# How a Nanobody Meets a Nucleotidyltransferase Domain, Residue by Residue

The target is a nucleotidyltransferase domain-containing protein from Hyphomicrobiales: MIVTVAERKSEEAARRSAAVAAVVAELRDHARRLGGRYILHGSAARGAMRYDSDVDLVLDFPSAAEGEAWRFAEKACHRHRLPCDILPLAMTEGRFRARLEAEGVVLS
The binder is a nanobody, and it starts as: QVQLVESGGGLVQAGGSLRLSCAASGSLASMHLVGWYRQAPGKQRDFLAVIRPGGSTLYADSVKGRFTISRDNAKNTAYLQMNSLKVEDTAVYYCAALRRGPEFNVYWGQGTQVTVSS

Folding the sequences together gives this model.
């Protein structure tokens, strides 16, 4: 059976939404272990994943844990075939930072 | 140790375009993130955009669709293409780069002035 382009996009969006839920669960557990937090933002945080949406994450961890937190998030997203975009909190400033604080979903 | 130098700023009329460059003295390829920021007089420095080695990008909502970040690791240079400029885009523009390791190292340029006139 051949599916249309619109059906493929709808199916992929649904897949990414479910995959985000799995990744979020993994990130909450890992954040507790490392003593920090991931902050989800963008489409995933709004529950509005599209067929081409990335998982947008900000890392807020003690310095000693930053490398491990980043690597774990990359691996989790990769296992679930989700593109991820990771930004450390230290590289967020100004209005972007304020919006992140107002609208981000903290995973801890 | 990496030094970053911005260039390409200047005076431009509203609606116009500018392309900023960020030349790195060390290997830009070793930087995991490269970003652009700006600071208007009396305001906090704002995040604008970031690009990864694989080319994925993130933009602040205020510039999405008007600004494009890119990097050319072979030329050790990152760029910010700014289109449809508005008076409120007037600011000193900075590039920054992050080297990923056990701890993060962030390097900042000295800035280049962009002035948008009506």
């Amino acid at each position: 059976m051949i599916v249309t382009v619109a059906e493929r996009k709808s199916e992929e969006a649904a897949r990414r939404s479910a995959a985000v839920a799995a990744v979020v669960a993994e990130l909450r557990d890992h954040a507790r272990r490392l003593g920090g937090r991931y902050i989800l933002h963008g489409s995933a945080a709004r529950g509005a994943m599209r067929y081409d949406s990335d998982v947008d994450l900000v890392l807020d961890f003690p310095s000693a844990a930053e490398g491990e937190a980043w690597r774990f998030a990359e691996k989790a997203c990769h296992r679930h075939r989700l593109p991820c975009d990771i930004l450390p909190l230290a590289m967020t400033e100004g209005r972007f930072r304020a919006r992140l604080e107002a609208e981000g979903v903290v995973l801890s | 140790q990496v030094q970053l130098v911005e260039s390409g700023g200047g005076l431009v009329q509203a609606g116009g375009s500018l392309r900023l460059s960020c030349a790195a003295s060390g290997s830009l390829a070793s930087m995991h993130l490269v970003g652009w920021y700006r600071q208007a007089p009396g305001k906090q420095r704002d995040f604008l955009a970031v690009i990864r080695p694989g080319g994925s990008t993130l933009y602040a909502d205020s510039v999405k669709g008007r600004f494009t970040i890119s990097r050319d690791n072979a030329k050790n240079t990152a760029y910010l293409q700014m289109n449809s400029l508005k008076v409120e885009d007037t600011a000193v523009y900075y590039c920054a780069a992050l080297r990923r390791g056990p701890e993060f190292n962030v390097y900042w340029g000295q800035g280049t002035q962009v002035t948008v006139s009506s």

Every structure and every outcome here is computed, scored on the predicted binding interface, and none is measured.

## The third loop at W70 and P88

What happens if two greasy residues of the nanobody's third loop change together, L98R and F104L? Counting straight along the chain, L98 rests against the target's P88 and M91. F104 lies against E66, W70 and P88, and its backbone hydrogen-bonds to E66. The pair is expected to hurt badly, so the starting design remains the current lead; only a variant that beats the lead replaces it. The model no longer settles on a placement for the binder. Arginine's charge probably suits the P88 and M91 surface poorly, though the pair can't say which change matters more.

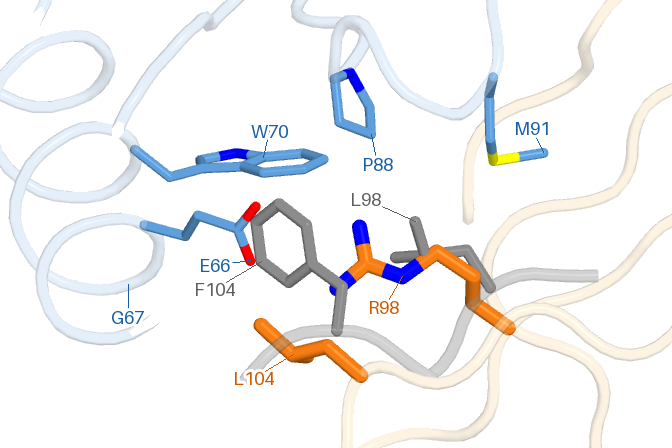
L98R and F104L, laid onto the earlier design's pose, near E66, G67, W70, P88 and M91; old side chains are gray, new ones orange and the target's residues blue. In every panel, a dashed line is a polar contact in that particular model; the discussion ignores those that don't recur across predictions.

Suppose F104 keeps its ring and gains a hydroxyl, F104Y, while R52N shortens a residue in the second loop. R52 forms a salt bridge with the target's D85, and its side chain hydrogen-bonds to the backbone of I86. How does this pair fare? It too is expected to hurt badly, with no dependable placement. Asparagine carries no charge to pair with D85, which may contribute, but the two effects can't be separated.

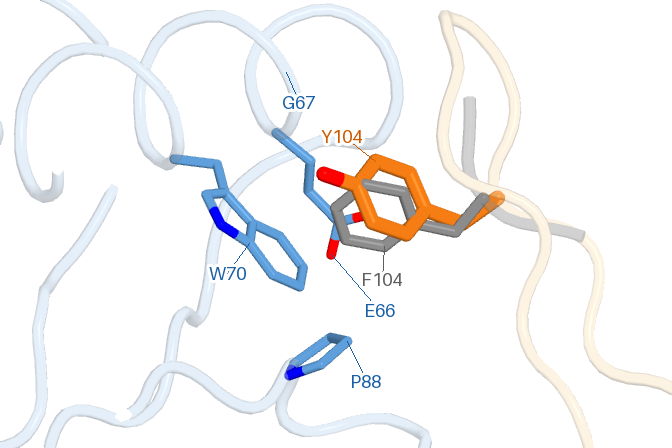
F104Y beside the target's E66, G67, W70 and P88.

What does F104P do on its own, at the spot where the phenylalanine meets E66, W70 and P88? This single change is expected to hurt badly, and again the model finds no reliable arrangement. Proline is smaller than phenylalanine, has no aromatic ring and lacks the backbone N–H of other residues, so it probably fills this spot poorly.

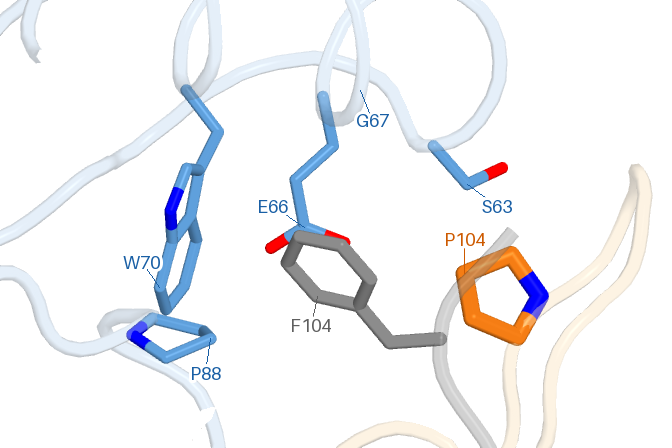
F104P beside the target's S63, E66, G67, W70 and P88.

And a gentler trim, L98V, which keeps the side chain greasy where it touches P88 and M91? It is expected to hurt badly as well, and the binder's position becomes uncertain. Valine is one carbon shorter than leucine, so lost reach is a plausible reason, though so large an effect from so small a change is not fully explained.

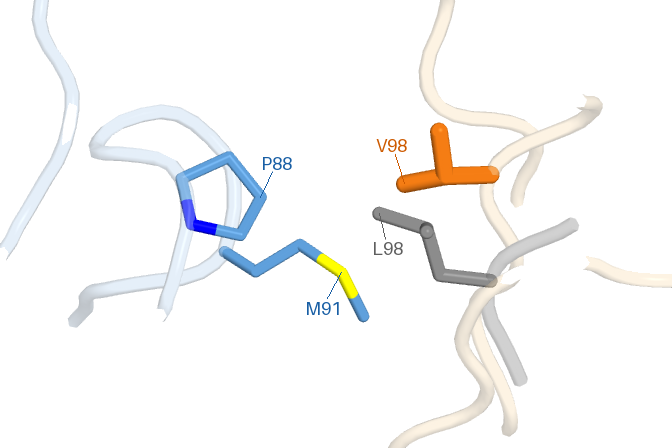
L98V beside the target's P88 and M91.

## The second loop at D85 and I86

Now take R52Y, which gives up the salt bridge with D85, together with P102V in the third loop, where P102 only grazes S63 and G67. Is the trade worthwhile? The pair is expected to help, and both changes carry forward. Y52 lies against D85 and I86 and still hydrogen-bonds to the backbone of I86, while V102 pairs backbone to backbone with G67. Elsewhere, V106 gains M91 and L33 loses P88. Broader contact from the tyrosine may outweigh the lost charge pair, but the credit belongs to the two changes jointly.

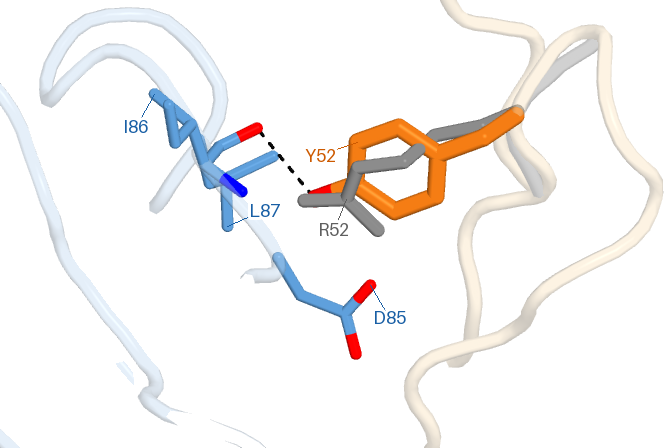
R52Y beside the target's D85, I86 and L87.

What if prolines go in at both V102 and F104, V102P with F104P? In the current lead V102 holds the backbone of G67, and F104 touches L59, E66, W70 and P88 while its backbone bonds to E66. The double change is expected to hurt badly. P102 now only brushes S63, P104 does little more at S63 and E66, and E103 lets go of S63. Losing the phenylalanine's bulk is a likely part of it, as F104P did badly alone.

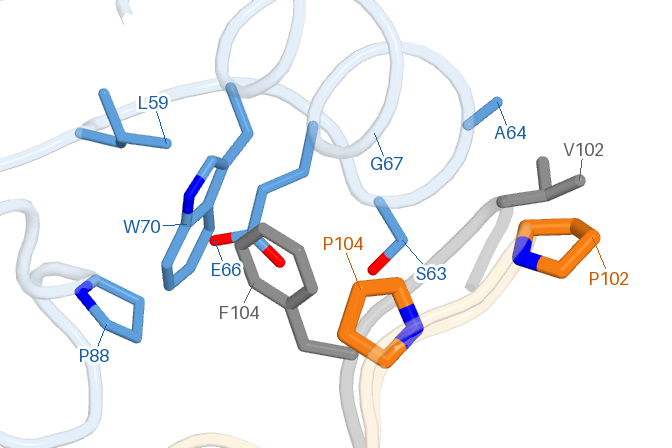
F104P and V102P near the target's L59, S63, A64, E66, G67, W70 and P88.

Does the second loop tolerate V50P alongside Y52F? V50 sits against L87, and Y52 covers D85 and I86 with a hydrogen bond to the backbone of I86. The pair is expected to hurt badly, and no trustworthy placement emerges. Phenylalanine lacks the hydroxyl needed for that bond, and proline is a rigid replacement for valine; either could be to blame.

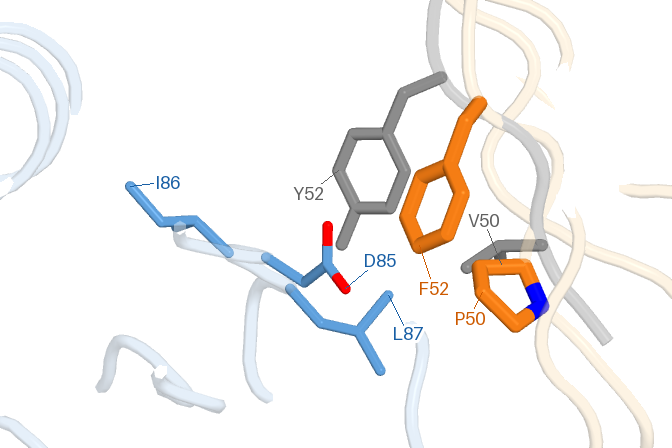
Y52F and V50P, laid onto the earlier design's pose, near the target's D85, I86 and L87.

Try Y52F again, this time with R100S in the third loop. R100 lies along W70 and forms a salt bridge with E74. What follows? The pair is expected to hurt, though less severely than the last one. F52 keeps D85 but loses I86, and S100 still touches W70 without reaching E74. R45 and V102 also lose backbone bonds to G94 and G67, and E103 leaves S63. Serine has no charge to offer E74, a probable cost, but not one this pair isolates.

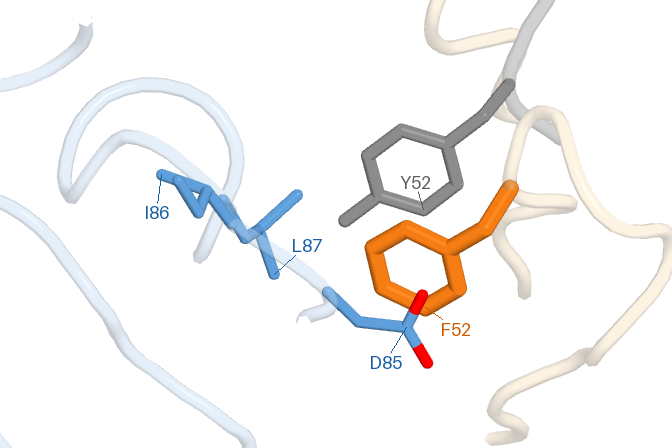
Y52F beside the target's D85, I86 and L87.

## The third loop between E66 and M91

V106 touches only M91. What does a much larger, polar-tipped ring do there, in V106Y? This single change is expected to help, and it becomes part of the current lead. Y106 spreads over P88, A90 and M91 and hydrogen-bonds to E66. F104 gains G67, though it gives up L59 and its own backbone bond to E66. The likely reason is that tyrosine offers both greasy surface and a polar group, where valine has only a small greasy one.

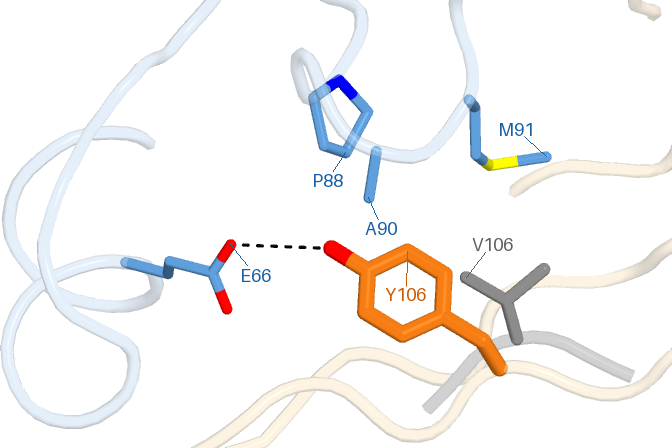
V106Y beside the target's E66, P88, A90 and M91.

What if Y52G strips the second loop's side chain while E103W adds a big one to the third? Y52 holds D85 and I86; E103 merely rests on S63. The pair is expected to hurt badly. The whole binder sits differently, with W103 against L87 and F96 and G52 hardly near M91. Glycine has no side chain to cover D85 and I86, and tryptophan's bulk may favor the new placement.

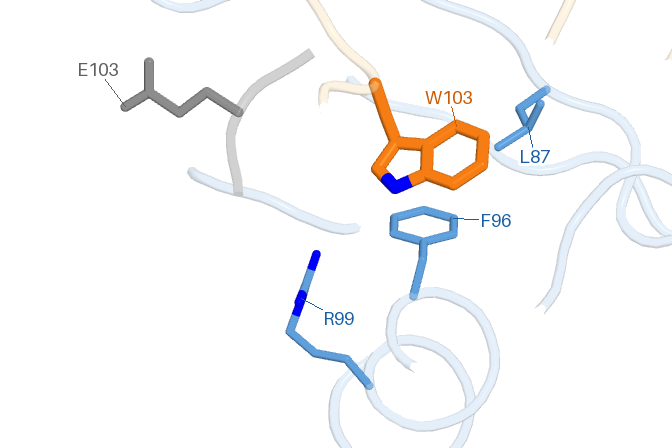
E103W, with the old binder laid onto the new pose, near the target's L87, F96 and R99.

Can a small greasy residue replace the ring at 104, in F104V alone? F104 now touches E66, G67, W70 and P88. The change is expected to make almost no difference, so the lead stays. V104 keeps only E66 and W70, L33 loses W70, and Y52 loses its bond to I86, while Q44 gains G94. On contacts alone one would expect a loss, so they don't explain the tie.

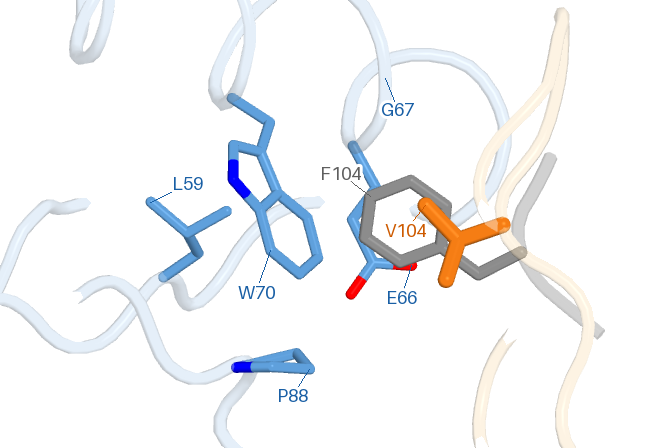
F104V beside the target's L59, E66, G67, W70 and P88.

How about basic residues in both loops, Y52K with R100H? Y52 covers D85 and I86, and R100 pairs with E74 and lies on W70. Together they are expected to hurt badly. K52 reaches the backbone of C84 instead, and H100 hydrogen-bonds to W70 but loses the salt bridge with E74. Y106 also drops its bond to E66. Histidine is a weaker partner for an acid than arginine, a possible part of the cost.

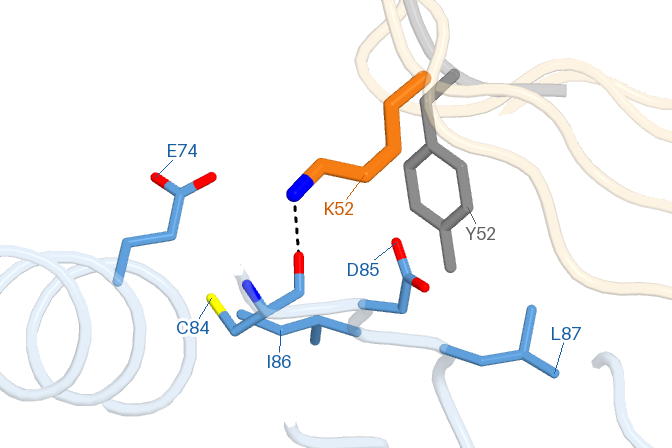
Y52K beside the target's E74, C84, D85, I86 and L87.

## Around the W70 helix

Is flexible methionine a fair swap for other greasy residues, in L33M and F104M? L33, in the first loop, touches W70, L87 and M91; F104 touches E66, G67, W70 and P88. The pair is expected to hurt. M33 actually gains P88, but M104 loses both G67 and P88. Swapping a flat ring for a flexible chain at 104 may be the weaker half, though that remains a guess.

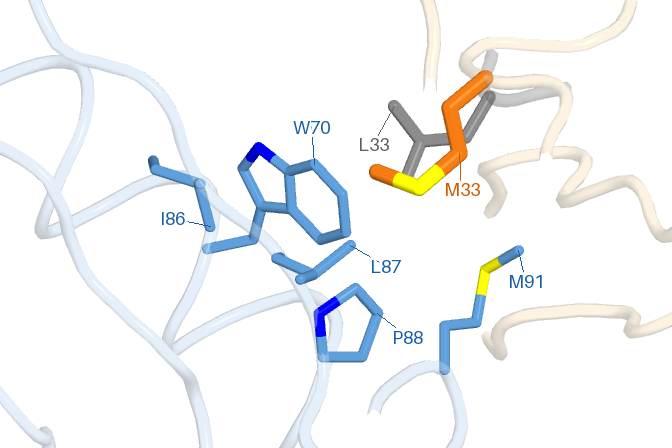
L33M beside the target's W70, I86, L87, P88 and M91.

Does the charge on E103 matter, where it rests on S63? E103Q removes it and keeps the size. The result is expected to be about even, and the lead is unchanged. Q103 holds no lasting contact with the target, which suggests that the touch on S63 adds little.

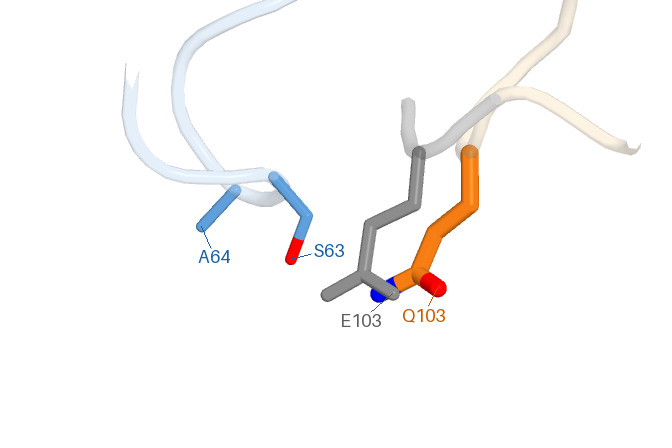
E103Q beside the target's S63 and A64.

What if arginine returns at 52, Y52R, with F104L beside it? Y52 lies on D85 and I86, and F104 on E66, G67, W70 and P88. This is expected to hurt. R52 regains its salt bridge with D85 but loses I86, and L104 keeps only E66 and W70. The charge pair doesn't seem to make up for the lost greasy contact.

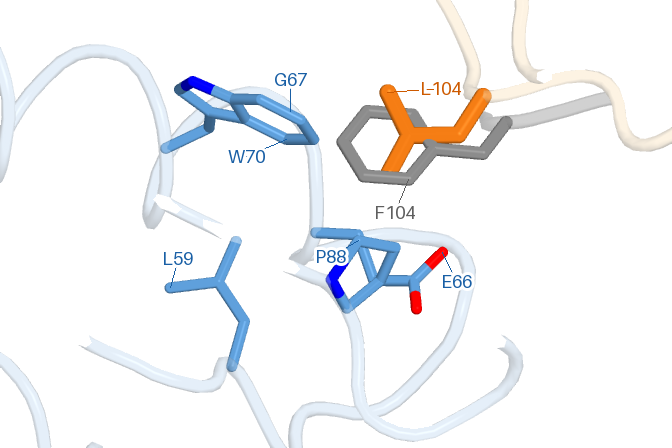
F104L beside the target's L59, E66, G67, W70 and P88.

## The three loops together

Y52F comes back, now with H32N in the first loop, where H32 touches W70. Which way does it go? The pair is expected to help, and both changes join the current lead. N32 makes no lasting contact, F52 keeps D85 and I86 without the hydrogen bond, and D46 settles more closely on R95. The contacts alone don't account for the gain.

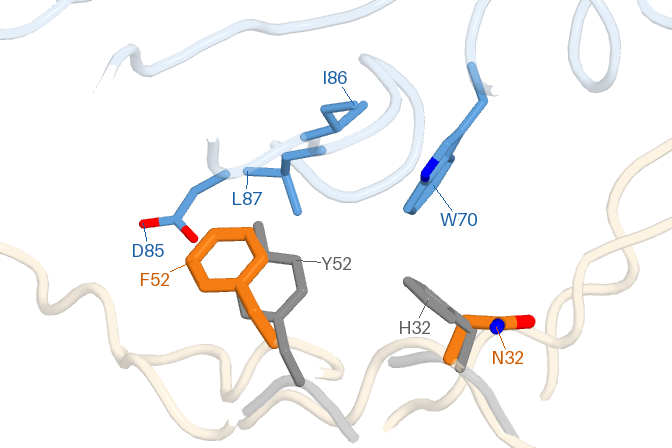
Y52F and H32N near the target's W70, D85, I86 and L87.

What becomes of the third loop when F104L and Y106S shrink two rings at once? F104 spans L59, E66, G67, W70 and P88; Y106 covers P88, A90 and M91 and bonds to E66. The pair is expected to hurt badly, with the binder's position left unresolved. Serine is far smaller than tyrosine and probably can't cover the same surface.

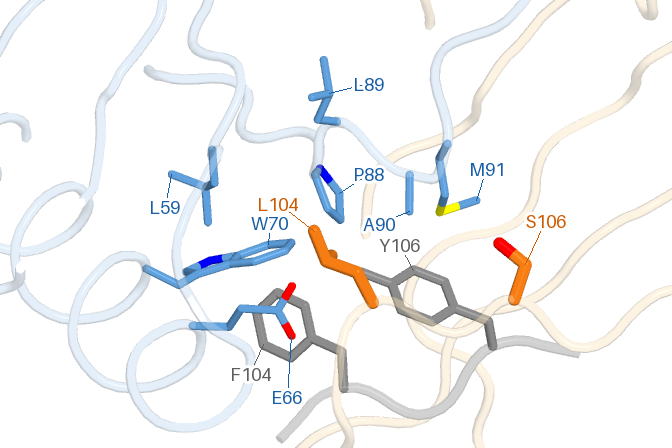
F104L and Y106S, laid onto the earlier design's pose, near the target's L59, E66, W70, P88, L89, A90 and M91.

Is the ring at 106 enough without its hydroxyl? Y106F asks this, but alongside F52I, which takes the ring off D85 and I86. The two are expected to hurt badly, and the model can't place the binder with confidence. Phenylalanine can't make tyrosine's hydrogen bond to E66, one likely cost, though F52I may matter as much.

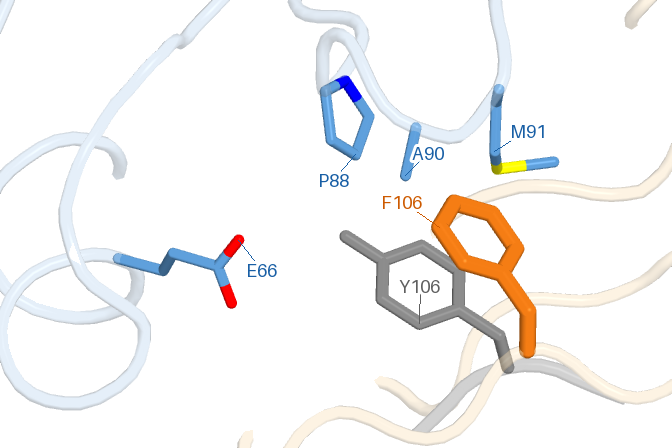
Y106F, laid onto the earlier design's pose, near the target's E66, P88, A90 and M91.

And what if the second loop takes V50W, much larger against L87, with F52M over D85 and I86? This is expected to hurt badly, again without a clear placement. Tryptophan may simply be too big for valine's place, but the pair leaves the share of each change open.

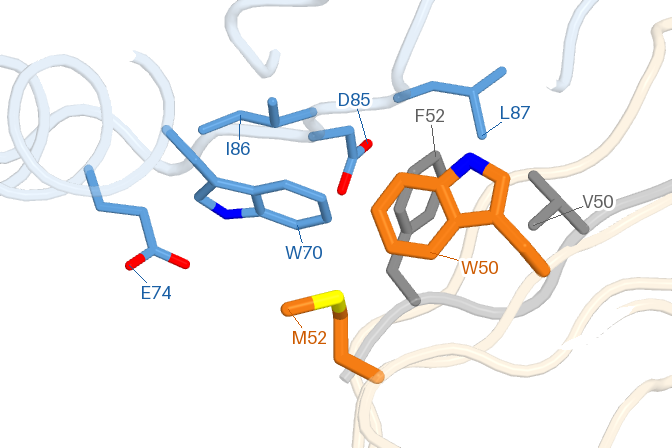
F52M and V50W near the target's W70, E74, D85, I86 and L87.

The overall best is therefore the lead that carries H32N, R52F, P102V and V106Y, and it is predicted to be far better than the start: QVQLVESGGGLVQAGGSLRLSCAASGSLASMNLVGWYRQAPGKQRDFLAVIFPGGSTLYADSVKGRFTISRDNAKNTAYLQMNSLKVEDTAVYYCAALRRGVEFNYYWGQGTQVTVSS

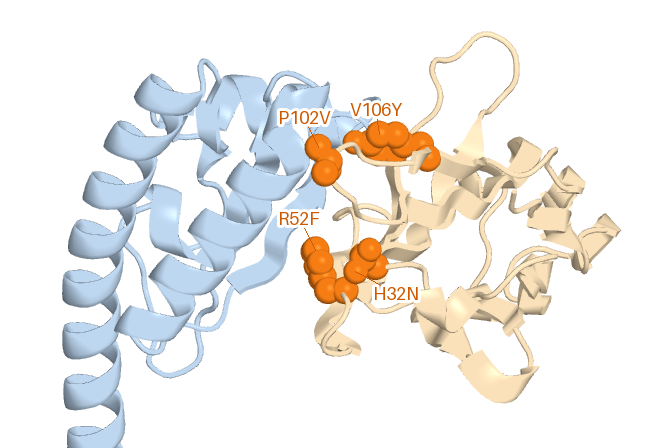
The whole final complex, with the target pale blue, the binder pale orange and the side chains that differ from the start as orange spheres.

## What this target wants from a binder

The predictions favor a greasy third loop. Position 98 wants leucine against P88 and M91, since even valine alone is expected to cost a great deal. Position 104 wants a greasy side chain near W70: phenylalanine is kept, valine alone does about as well, and proline is best avoided. Position 106 has the clearest single gain, from a tyrosine that covers P88, A90 and M91 and bonds to E66.

At 52, facing D85 and I86, an aromatic residue is favored, tyrosine first and then phenylalanine. That lesson is less certain, because every change there came with another, and phenylalanine also appears in losing pairs. At 50, a small valine against L87 is the safe choice, as both pairs that replace it do badly. R100, which pairs with E74, is likewise worth keeping, with the same doubt. E103 seems free to vary modestly.

The charged pairs of R45 with E93, D46 with R95 and D61 with R99 run through from start to finish, but no round tests them.